Acyl carrier protein posed a problem of mixed chemistry. At this site, helices displayed greasy phenylalanine, leucine and isoleucine side chains, right beside serine, histidine, aspartate and exposed loop backbone. A binder had to cover the hydrocarbon without leaving those polar groups stranded.

The target had this sequence: MEELLEILEEINPDVDYSTCTTLIDDHLLDSFAILSLVSEIGDTFDVQIAPGDMIAKNFNSAEAIWAMIQRLEEEG

The starting binder was an antibody Fv: VH: EVTLKESGPALVKPTQTLTLTCTFSGFSLSTDDVAVGWIRQPPGKALEWLANIDWDDDKSYNPSLKNRLTISKDTSKNQVVLTMTNMDPVDTATYYCARLVKAVMGVWGQGTMVTVSS VL: DIQMTQSPSSLSASVGDRVTITCLASEDIINMLAWYQQKPGKAPKLLIYAATSLESGVPSRFSGSGSGTDYTLTISSLQPEDFATYYCQQYIPGSITFGGGTKVEIK

This is the structural model for those sequences.
Amino acid sequence: MEELLEILEEINPDVDYSTCTTLIDDHLLDSFAILSLVSEIGDTFDVQIAPGDMIAKNFNSAEAIWAMIQRLEEEG
Amino acid sequence: EVTLKESGPALVKPTQTLTLTCTFSGFSLSTDDVAVGWIRQPPGKALEWLANIDWDDDKSYNPSLKNRLTISKDTSKNQVVLTMTNMDPVDTATYYCARLVKAVMGVWGQGTMVTVSS
Amino acid sequence: DIQMTQSPSSLSASVGDRVTITCLASEDIINMLAWYQQKPGKAPKLLIYAATSLESGVPSRFSGSGSGTDYTLTISSLQPEDFATYYCQQYIPGSITFGGGTKVEIK
Repeated sequence: MEELLEILEEINPDVDYSTCTTLIDDHLLDSFAILSLVSEIGDTFDVQIAPGDMIAKNFNSAEAIWAMIQRLEEEG
Repeated sequence: EVTLKESGPALVKPTQTLTLTCTFSGFSLSTDDVAVGWIRQPPGKALEWLANIDWDDDKSYNPSLKNRLTISKDTSKNQVVLTMTNMDPVDTATYYCARLVKAVMGVWGQGTMVTVSS
Repeated sequence: DIQMTQSPSSLSASVGDRVTITCLASEDIINMLAWYQQKPGKAPKLLIYAATSLESGVPSRFSGSGSGTDYTLTISSLQPEDFATYYCQQYIPGSITFGGGTKVEIK
């Protein structure tokens, strides 16, 4: 979780990730940011994010992103 | 300045194989996050994506045409080649190549018209 | 495969009108949506990427909005040079699909 928050802060430091649940819905992460995030998550946590995982439900909050990472680590 | 230009036959007979070459300048296909893609447009109809090839030689194809398409590159010549087998009159279209950065097509070639007819 | 349904297929409008064009994705595309303008006999031109981001050199009367599966291109005050066909494109990694196009014609 701390590593994920570091990645998110590097991408957009102006967001309070402890409370925000609209990262995608409010366009706080653009498509280039999402692609960077996916790449950094893959490298940092050694997981593979599939195209089917790239939905707003999985990316709208830091908690949702973390739950996705934990699921992918269990599957790998 | 980034430019792309399509070349190939203007006329192809049904069942023949079409080979199109995209020659580009102003960028290299060895630069991270860059790809070249092919898109076609039948006269008066919508755009249809065909295939991409990226700097890392990853290839992707339109699933409805995958069995007919092959894409390759020659980075030393700044060329990308598309091959499409078993041409049919419904494949008559203008064929474009484009430079993609993270799948967004910011620069397009002028297009080349290919007619499939007896 | 992600299908893009674009509406309307054509519209007639006058200079100065506000024009809206809608693109509906068959699945969530997480704002990975681009808009293109195409004039007759020419290649498409990128207007908007990431659903809302304006490409460099594109007039500010063009804007994009939406999220999830529903996306909109708006031209706030239509100009003579805006009569063209507009296409949306989704770009979830590994997949590219265009909408059917919207022809904007002079009324």

HC and LC denote its heavy and light chains, each numbered sequentially rather than by an antibody scheme. Each trial introduced mutations into the best design so far, which we will call the reference. All structures and changes in binding came from computation, not from measurement.

Trial 1 was LC p.Asp28Gln + p.Ile30Trp, both in CDR-L1. The aspartate lay against target Ile55 and hydrogen-bonded to the backbone of target Ala56, while the isoleucine nestled among target Ile24, Ile34, Met54, Ile55 and Phe59. The variant was predicted to bind less tightly than the reference, so the starting design stayed. No reliable pose emerged. Tryptophan may have been too bulky, or glutamine too long for the hydrogen bond.

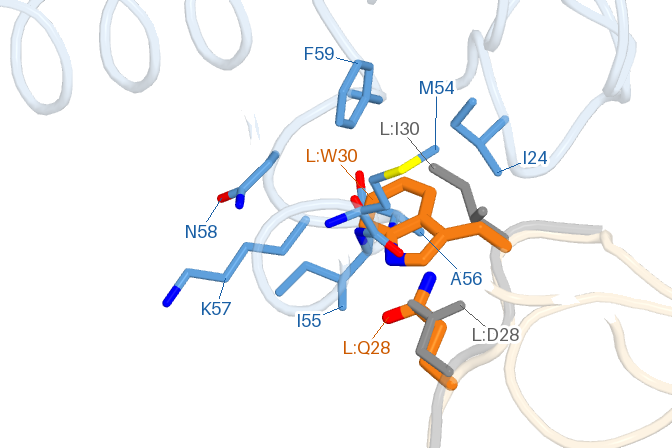
LC p.Asp28Gln + p.Ile30Trp overlaid on the reference pose near target Ile24, Met54, Ile55 and Ala56, with old side chains gray, new ones orange and target residues blue. Only one of the repeated predictions is pictured each time, with dashes for its possible hydrogen bonds; the text goes by what most predictions agree on, which may be fewer bonds.

Trial 2 was LC p.Met32Phe, in CDR-L1, where the methionine touched target Ser31, Ile34, Leu35 and Met54. Owing to this mutation, the modelled complex strengthened, and the variant became the reference. Phenylalanine met the same neighbours, so the gain probably came from fit: a flat, rigid ring can cover a hydrophobic patch while giving up less freedom than methionine.

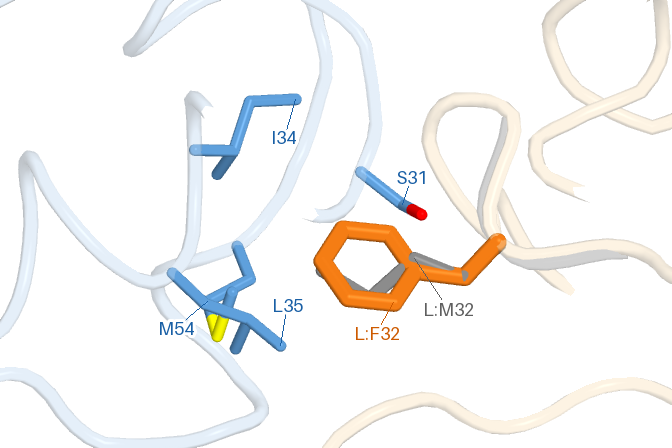
LC p.Met32Phe with target Ser31, Ile34, Leu35 and Met54.

Trial 3 tested LC p.Tyr49Phe + p.Ala50Gly. The framework tyrosine rested on target Phe32, and the CDR-L2 alanine on target Asp30. The pair was expected to leave the binder about as able to bind as before, and was not kept. The new phenylalanine still reached target Phe32, while glycine only grazed target His27 and Ser31. Unless their effects cancelled, the deleted hydroxyl and methyl groups apparently contributed little.

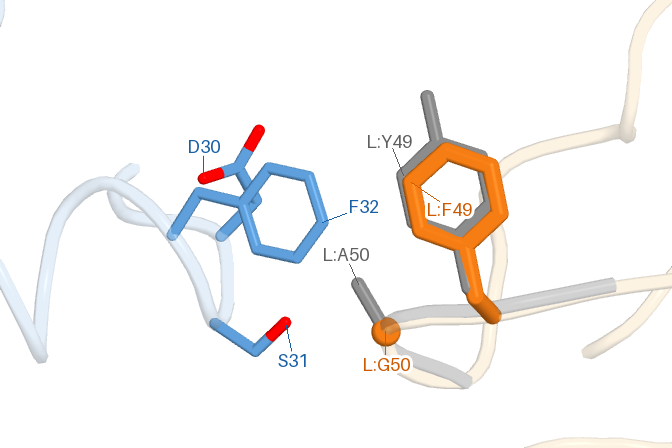
LC p.Tyr49Phe + p.Ala50Gly with target Asp30, Ser31 and Phe32.

Trial 4 brought LC p.Asn31Asp + p.Thr52Ser. The CDR-L1 asparagine hydrogen-bonded to target His27 and the backbone of target Ile24, and both it and the CDR-L2 threonine leaned on that histidine. In the prediction, these mutations rendered the binder far less sticky, and the reference stood. The variant could not be placed reliably. Aspartate lacks asparagine's hydrogen-bond donor, a plausible cause, although threonine's methyl group was lost too.

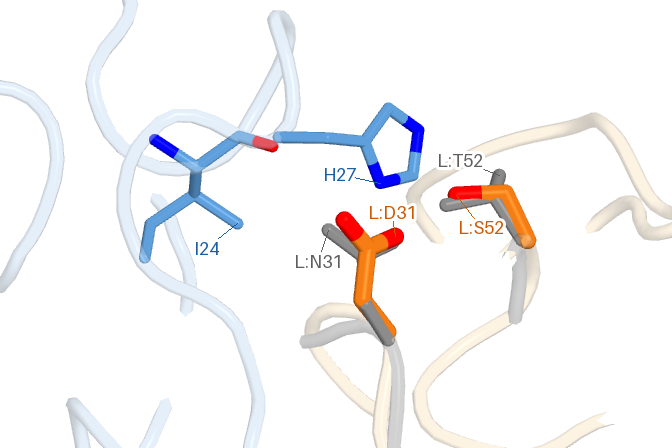
LC p.Asn31Asp + p.Thr52Ser overlaid on the reference pose near target Ile24 and His27.

Trial 5, LC p.Asn31Thr + p.Ala51His, replaced the same asparagine, partner of target Ile24 and His27, and a CDR-L2 alanine that brushed that histidine. The computed verdict was a probable large impairment, and both mutations were dropped. The new contacts were uncertain. Threonine may have been too short to bridge both partners, and the added histidine may have crowded the target's own.

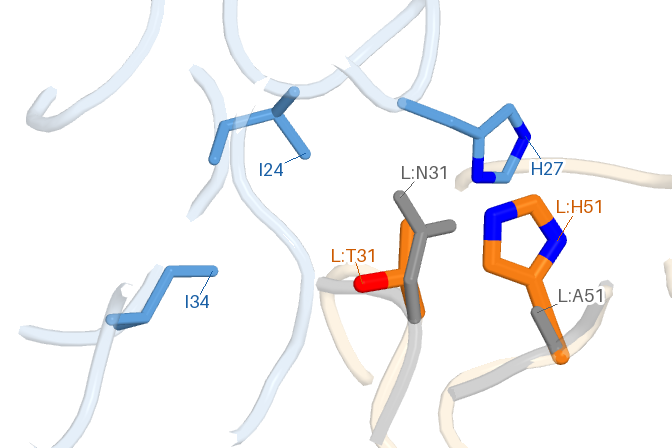
LC p.Asn31Thr + p.Ala51His overlaid on the reference pose near target Ile24, His27 and Ile34.

Trial 6 was LC p.Asp28Met + p.Thr52Gln. The aspartate had engaged target Ile55 and Ala56, and the threonine target His27. Judging by the prediction, the pair seemed to hurt binding badly, so the reference remained. No dependable arrangement appeared. Methionine could hardly replace the aspartate's hydrogen bond, though the longer glutamine may also have interfered.

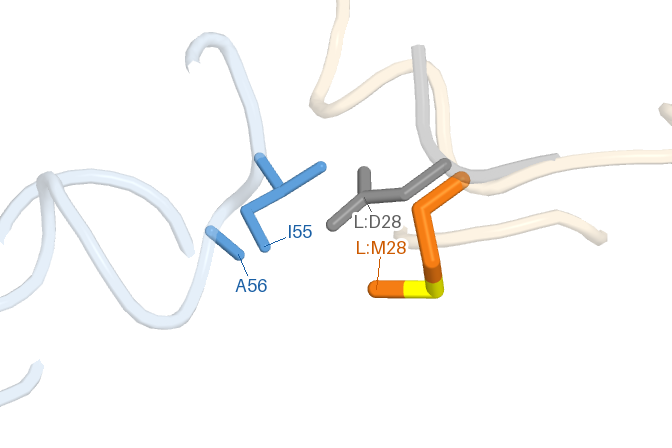
LC p.Asp28Met overlaid on the reference pose near target Ile55 and Ala56.

Trial 7 spanned both chains with HC p.Lys102Phe + LC p.Ala50Asn. The CDR-H3 lysine lay along target Phe32 and Leu35 and hydrogen-bonded to target Ser36, while the alanine touched target Asp30. This variant was predicted to bind far less tightly than the reference and was set aside. Its pose was unresolved. Phenylalanine offered the serine no comparable partner, and asparagine may have lacked room, so either could have been responsible.

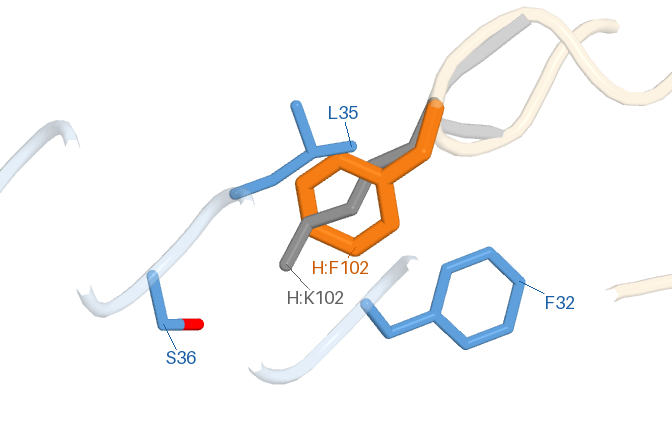
HC p.Lys102Phe with target Phe32, Leu35 and Ser36.

Trial 8 combined HC p.Met105Ile + LC p.Tyr49Leu. The CDR-H3 methionine had no lasting contact with the target, whereas the tyrosine sat against target Phe32. With these mutations the modelled complex strengthened greatly, and both entered the reference. Leucine kept that contact, and isoleucine made no consistent one, so the contacts did not explain the gain. Leucine may have fitted the target's ring better, or isoleucine may have steadied CDR-H3.

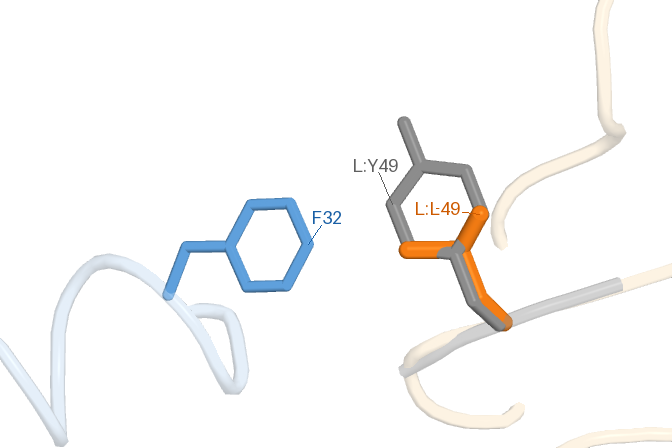
LC p.Tyr49Leu with target Phe32.

Trial 9 was LC p.Asp28Ile + p.Ile92Thr. The aspartate still held target Ile55 and Ala56, and the CDR-L3 isoleucine skimmed target Pro51 and Met54. The mutations were expected to leave the binder much less able to bind, and were discarded. No trustworthy pose resulted. Losing the hydrogen bond to the backbone was one possible cause, and setting a polar threonine beside nonpolar residues was another.

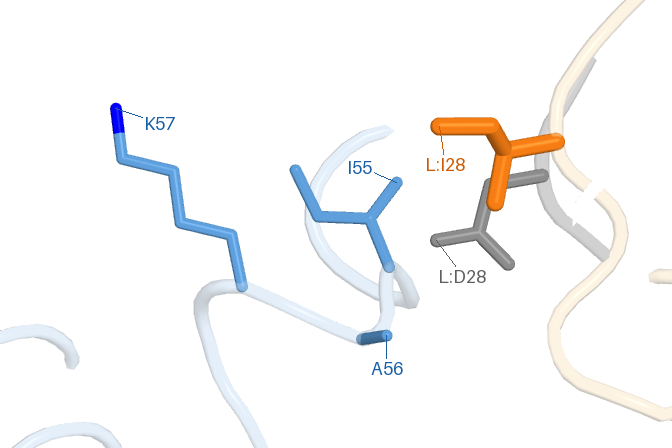
LC p.Asp28Ile overlaid on the reference pose near target Ile55, Ala56 and Lys57.

Trial 10, LC p.Asp28Ile + p.Leu49Ile, again removed the aspartate beside target Ile55 and Ala56, along with the leucine on target Phe32. As modelled, this made the binder far less sticky, and the reference held. Again the binder had no clear placement. The mutation shared with trial 9 cast suspicion on losing the aspartate, but branching nearer the backbone at LC position 49 could also have mattered.

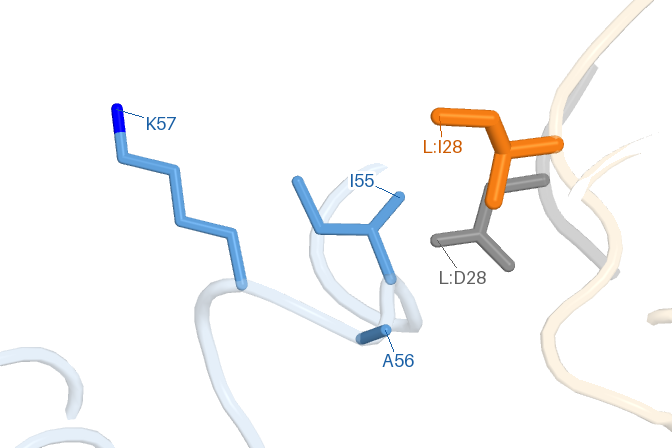
LC p.Asp28Ile overlaid on the reference pose, with target Ile55, Ala56 and Lys57.

Trial 11 was HC p.Lys102Val alone. In this reference, the lysine touched target Phe32 and Leu35. The predicted effect was a probable impairment, so lysine stayed. Valine reached both residues, but HC Val101 gained a contact with target Phe32 while HC Val104 lost its own. That exchange suggested that the short, branched side chain had shifted CDR-H3 into a less favorable position.

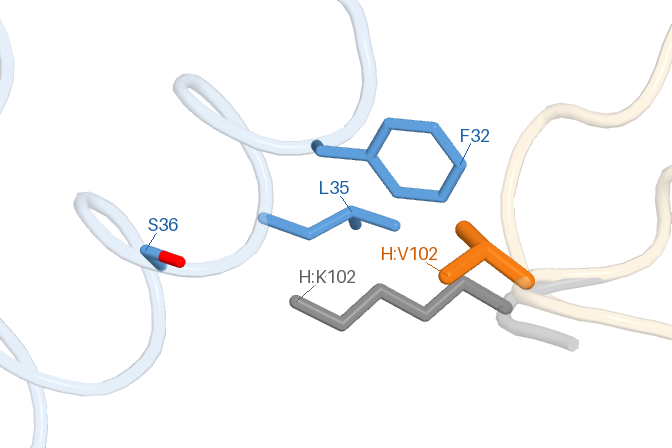
HC p.Lys102Val with target Phe32, Leu35 and Ser36.

Trial 12 changed two neighbours, LC p.Asn31His + p.Phe32Ser. The asparagine had bridged target Ile24 and His27, and the phenylalanine had covered target Ser31, Ile34, Leu35 and Met54. Together the mutations seemed to hurt predicted binding severely, and neither was retained. No convincing complex formed. Serine was presumably too small and polar for the patch, and histidine may not have reproduced the amide's hydrogen bonds.

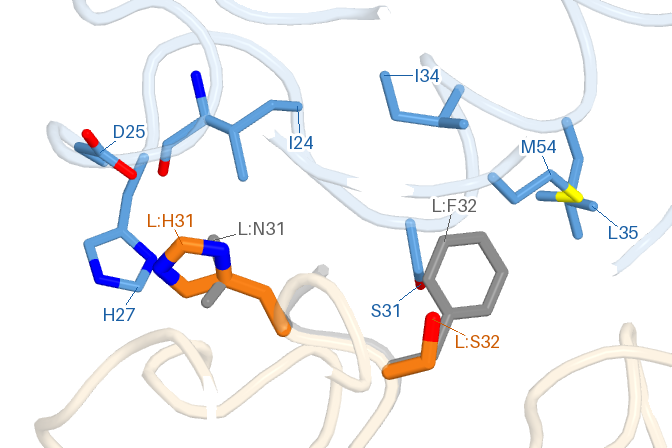
LC p.Asn31His + p.Phe32Ser overlaid on the reference pose near target Ile24, His27, Ile34, Leu35 and Met54.

Trial 13 was HC p.Ala35Gly + p.Gly106Asp, in CDR-H1 and CDR-H3 respectively. Neither original residue touched the target consistently. The variant was predicted to bind more tightly than the reference and took its place. The new residues made no lasting target contacts either, and HC Lys102 lost its contact with target Leu35. The contacts therefore offered no explanation, though an indirect effect on loop shape was conceivable.

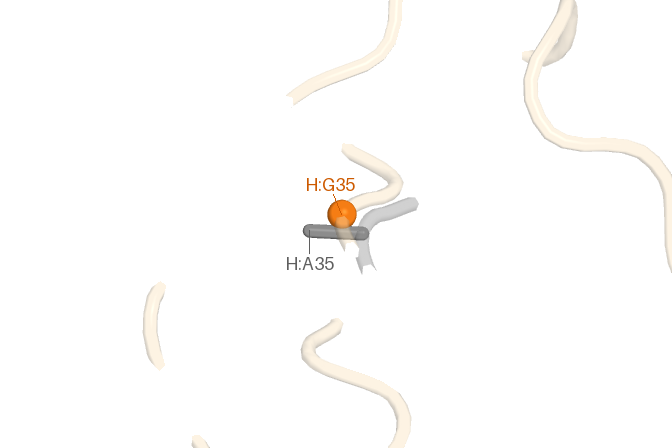
HC p.Ala35Gly, with no target residue near enough to be drawn.

Trial 14 tested HC p.Val101Ile, at a CDR-H3 position that only brushed target Phe32. With this mutation the modelled complex stayed about as strong as before, and the reference kept valine. Isoleucine made the same glancing contact, so its extra carbon probably found little to bury.

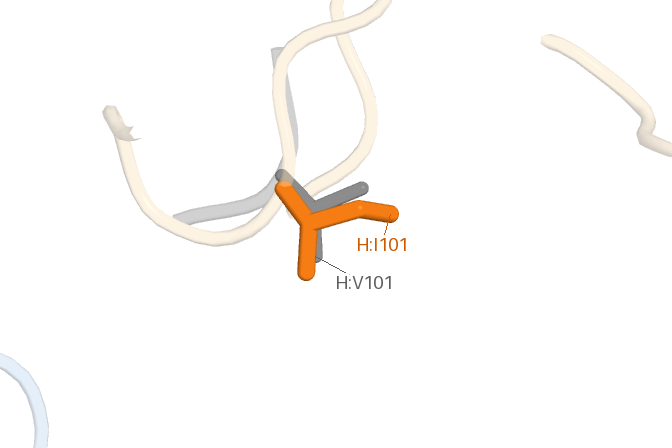
HC p.Val101Ile, with no target residue within drawing distance.

Trial 15 was LC p.Ala50Leu + p.Pro93Gly. The alanine lightly touched target His27, Asp30 and Ser31, and the CDR-L3 proline pressed against target Met54. The pair was expected to leave the binder far less able to bind, and was not adopted. The binding geometry remained uncertain. Leucine may have crowded a polar corner, while glycine removed proline's ring and probably loosened the loop.

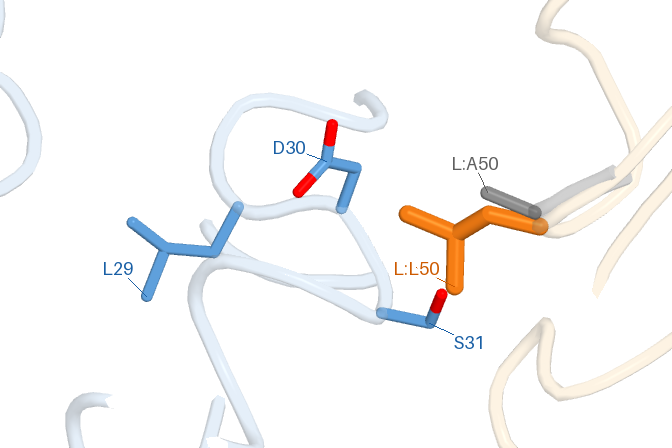
LC p.Ala50Leu overlaid on the reference pose near target Leu29, Asp30 and Ser31.

Trial 16 introduced LC p.Ile30His + p.Thr52Tyr. The isoleucine now sat among target Ile24, Met54, Ile55 and Ala56, with the threonine against target His27. In the computation, these mutations rendered the binder much less sticky, leaving the reference unchanged. There was no reliable pose to inspect. Histidine may have been too polar for that aliphatic cluster, or tyrosine too large for the threonine's place.

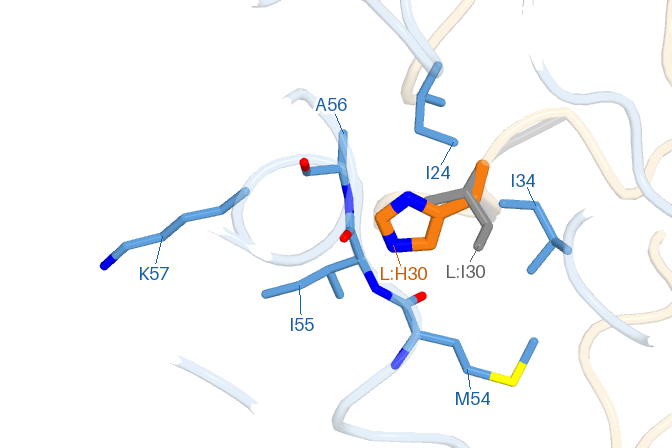
LC p.Ile30His overlaid on the reference pose near target Ile24, Met54, Ile55 and Ala56.

Trial 17 was LC p.Phe32Tyr, at the ring covering target Ser31, Ile34, Leu35 and Met54. The computed verdict was a probable large impairment, and phenylalanine stayed. No credible pose was found, although the only addition was a hydroxyl. That group probably either clashed with the target or was buried without a hydrogen-bond partner.

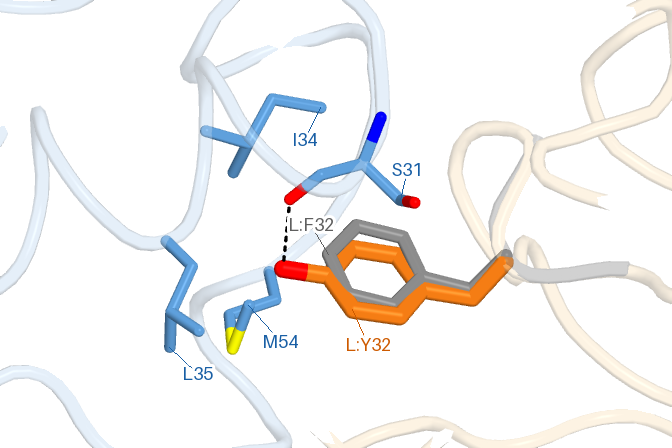
LC p.Phe32Tyr with target Ser31, Ile34, Leu35 and Met54.

The best design in the series was thus the variant from trial 13, carrying HC p.Ala35Gly + p.Met105Ile + p.Gly106Asp and LC p.Met32Phe + p.Tyr49Leu. It was predicted to bind far better than the start, and its interface was modelled with confidence.

Its sequence was: VH: EVTLKESGPALVKPTQTLTLTCTFSGFSLSTDDVGVGWIRQPPGKALEWLANIDWDDDKSYNPSLKNRLTISKDTSKNQVVLTMTNMDPVDTATYYCARLVKAVIDVWGQGTMVTVSS VL: DIQMTQSPSSLSASVGDRVTITCLASEDIINFLAWYQQKPGKAPKLLILAATSLESGVPSRFSGSGSGTDYTLTISSLQPEDFATYYCQQYIPGSITFGGGTKVEIK

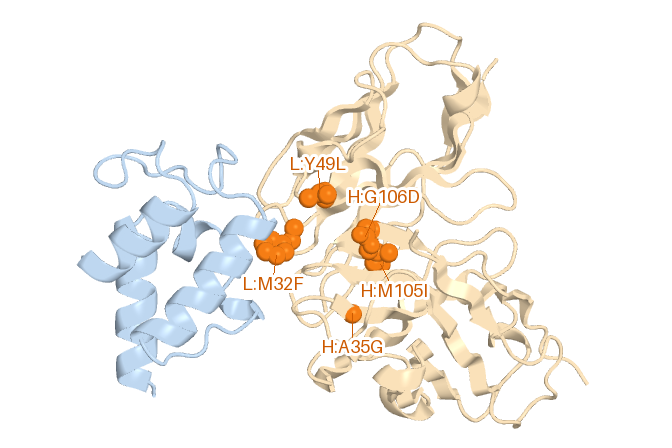
The whole final complex, with the target pale blue, the binder pale orange and side chains that differ from the start as orange spheres.

So what did this target want? The predictions favored an interface centred on CDR-L1. The clearest preference was for a large, nonpolar side chain at LC position 32, against target Ile34, Leu35 and Met54, where phenylalanine outranked methionine and far outranked tyrosine. Beside it, aliphatic LC Ile30 covered target Ile24, Met54 and Ile55. Short polar residues supplied hydrogen bonds: LC Asp28 to the backbone of target Ala56, and LC Asn31 to target His27 and the Ile24 backbone. Every variant replacing LC Asp28, Ile30 or Asn31 ranked lower, though each carried a second mutation.

Around that core, LC Thr52 and the backbone of LC Gly66 met target His27, LC Tyr91 hydrogen-bonded to target Ser31, and nonpolar LC Ile92 and Pro93 touched target Pro51 and Met54 respectively. Against target Phe32, the long HC Lys102 was preferred to valine. The predictions also favored LC Leu49 with HC Ile105, and HC Gly35 with Asp106, but these were tested only as pairs, and none was a steady contact in the final interface.

The predictions argued most directly against a hydroxyl on the ring of LC Phe32 and a short, branched replacement for HC Lys102. More tentatively, they discouraged bulky or polar rings at LC position 30, larger side chains at LC positions 50 to 52, and giving up the hydrogen bonds of CDR-L1.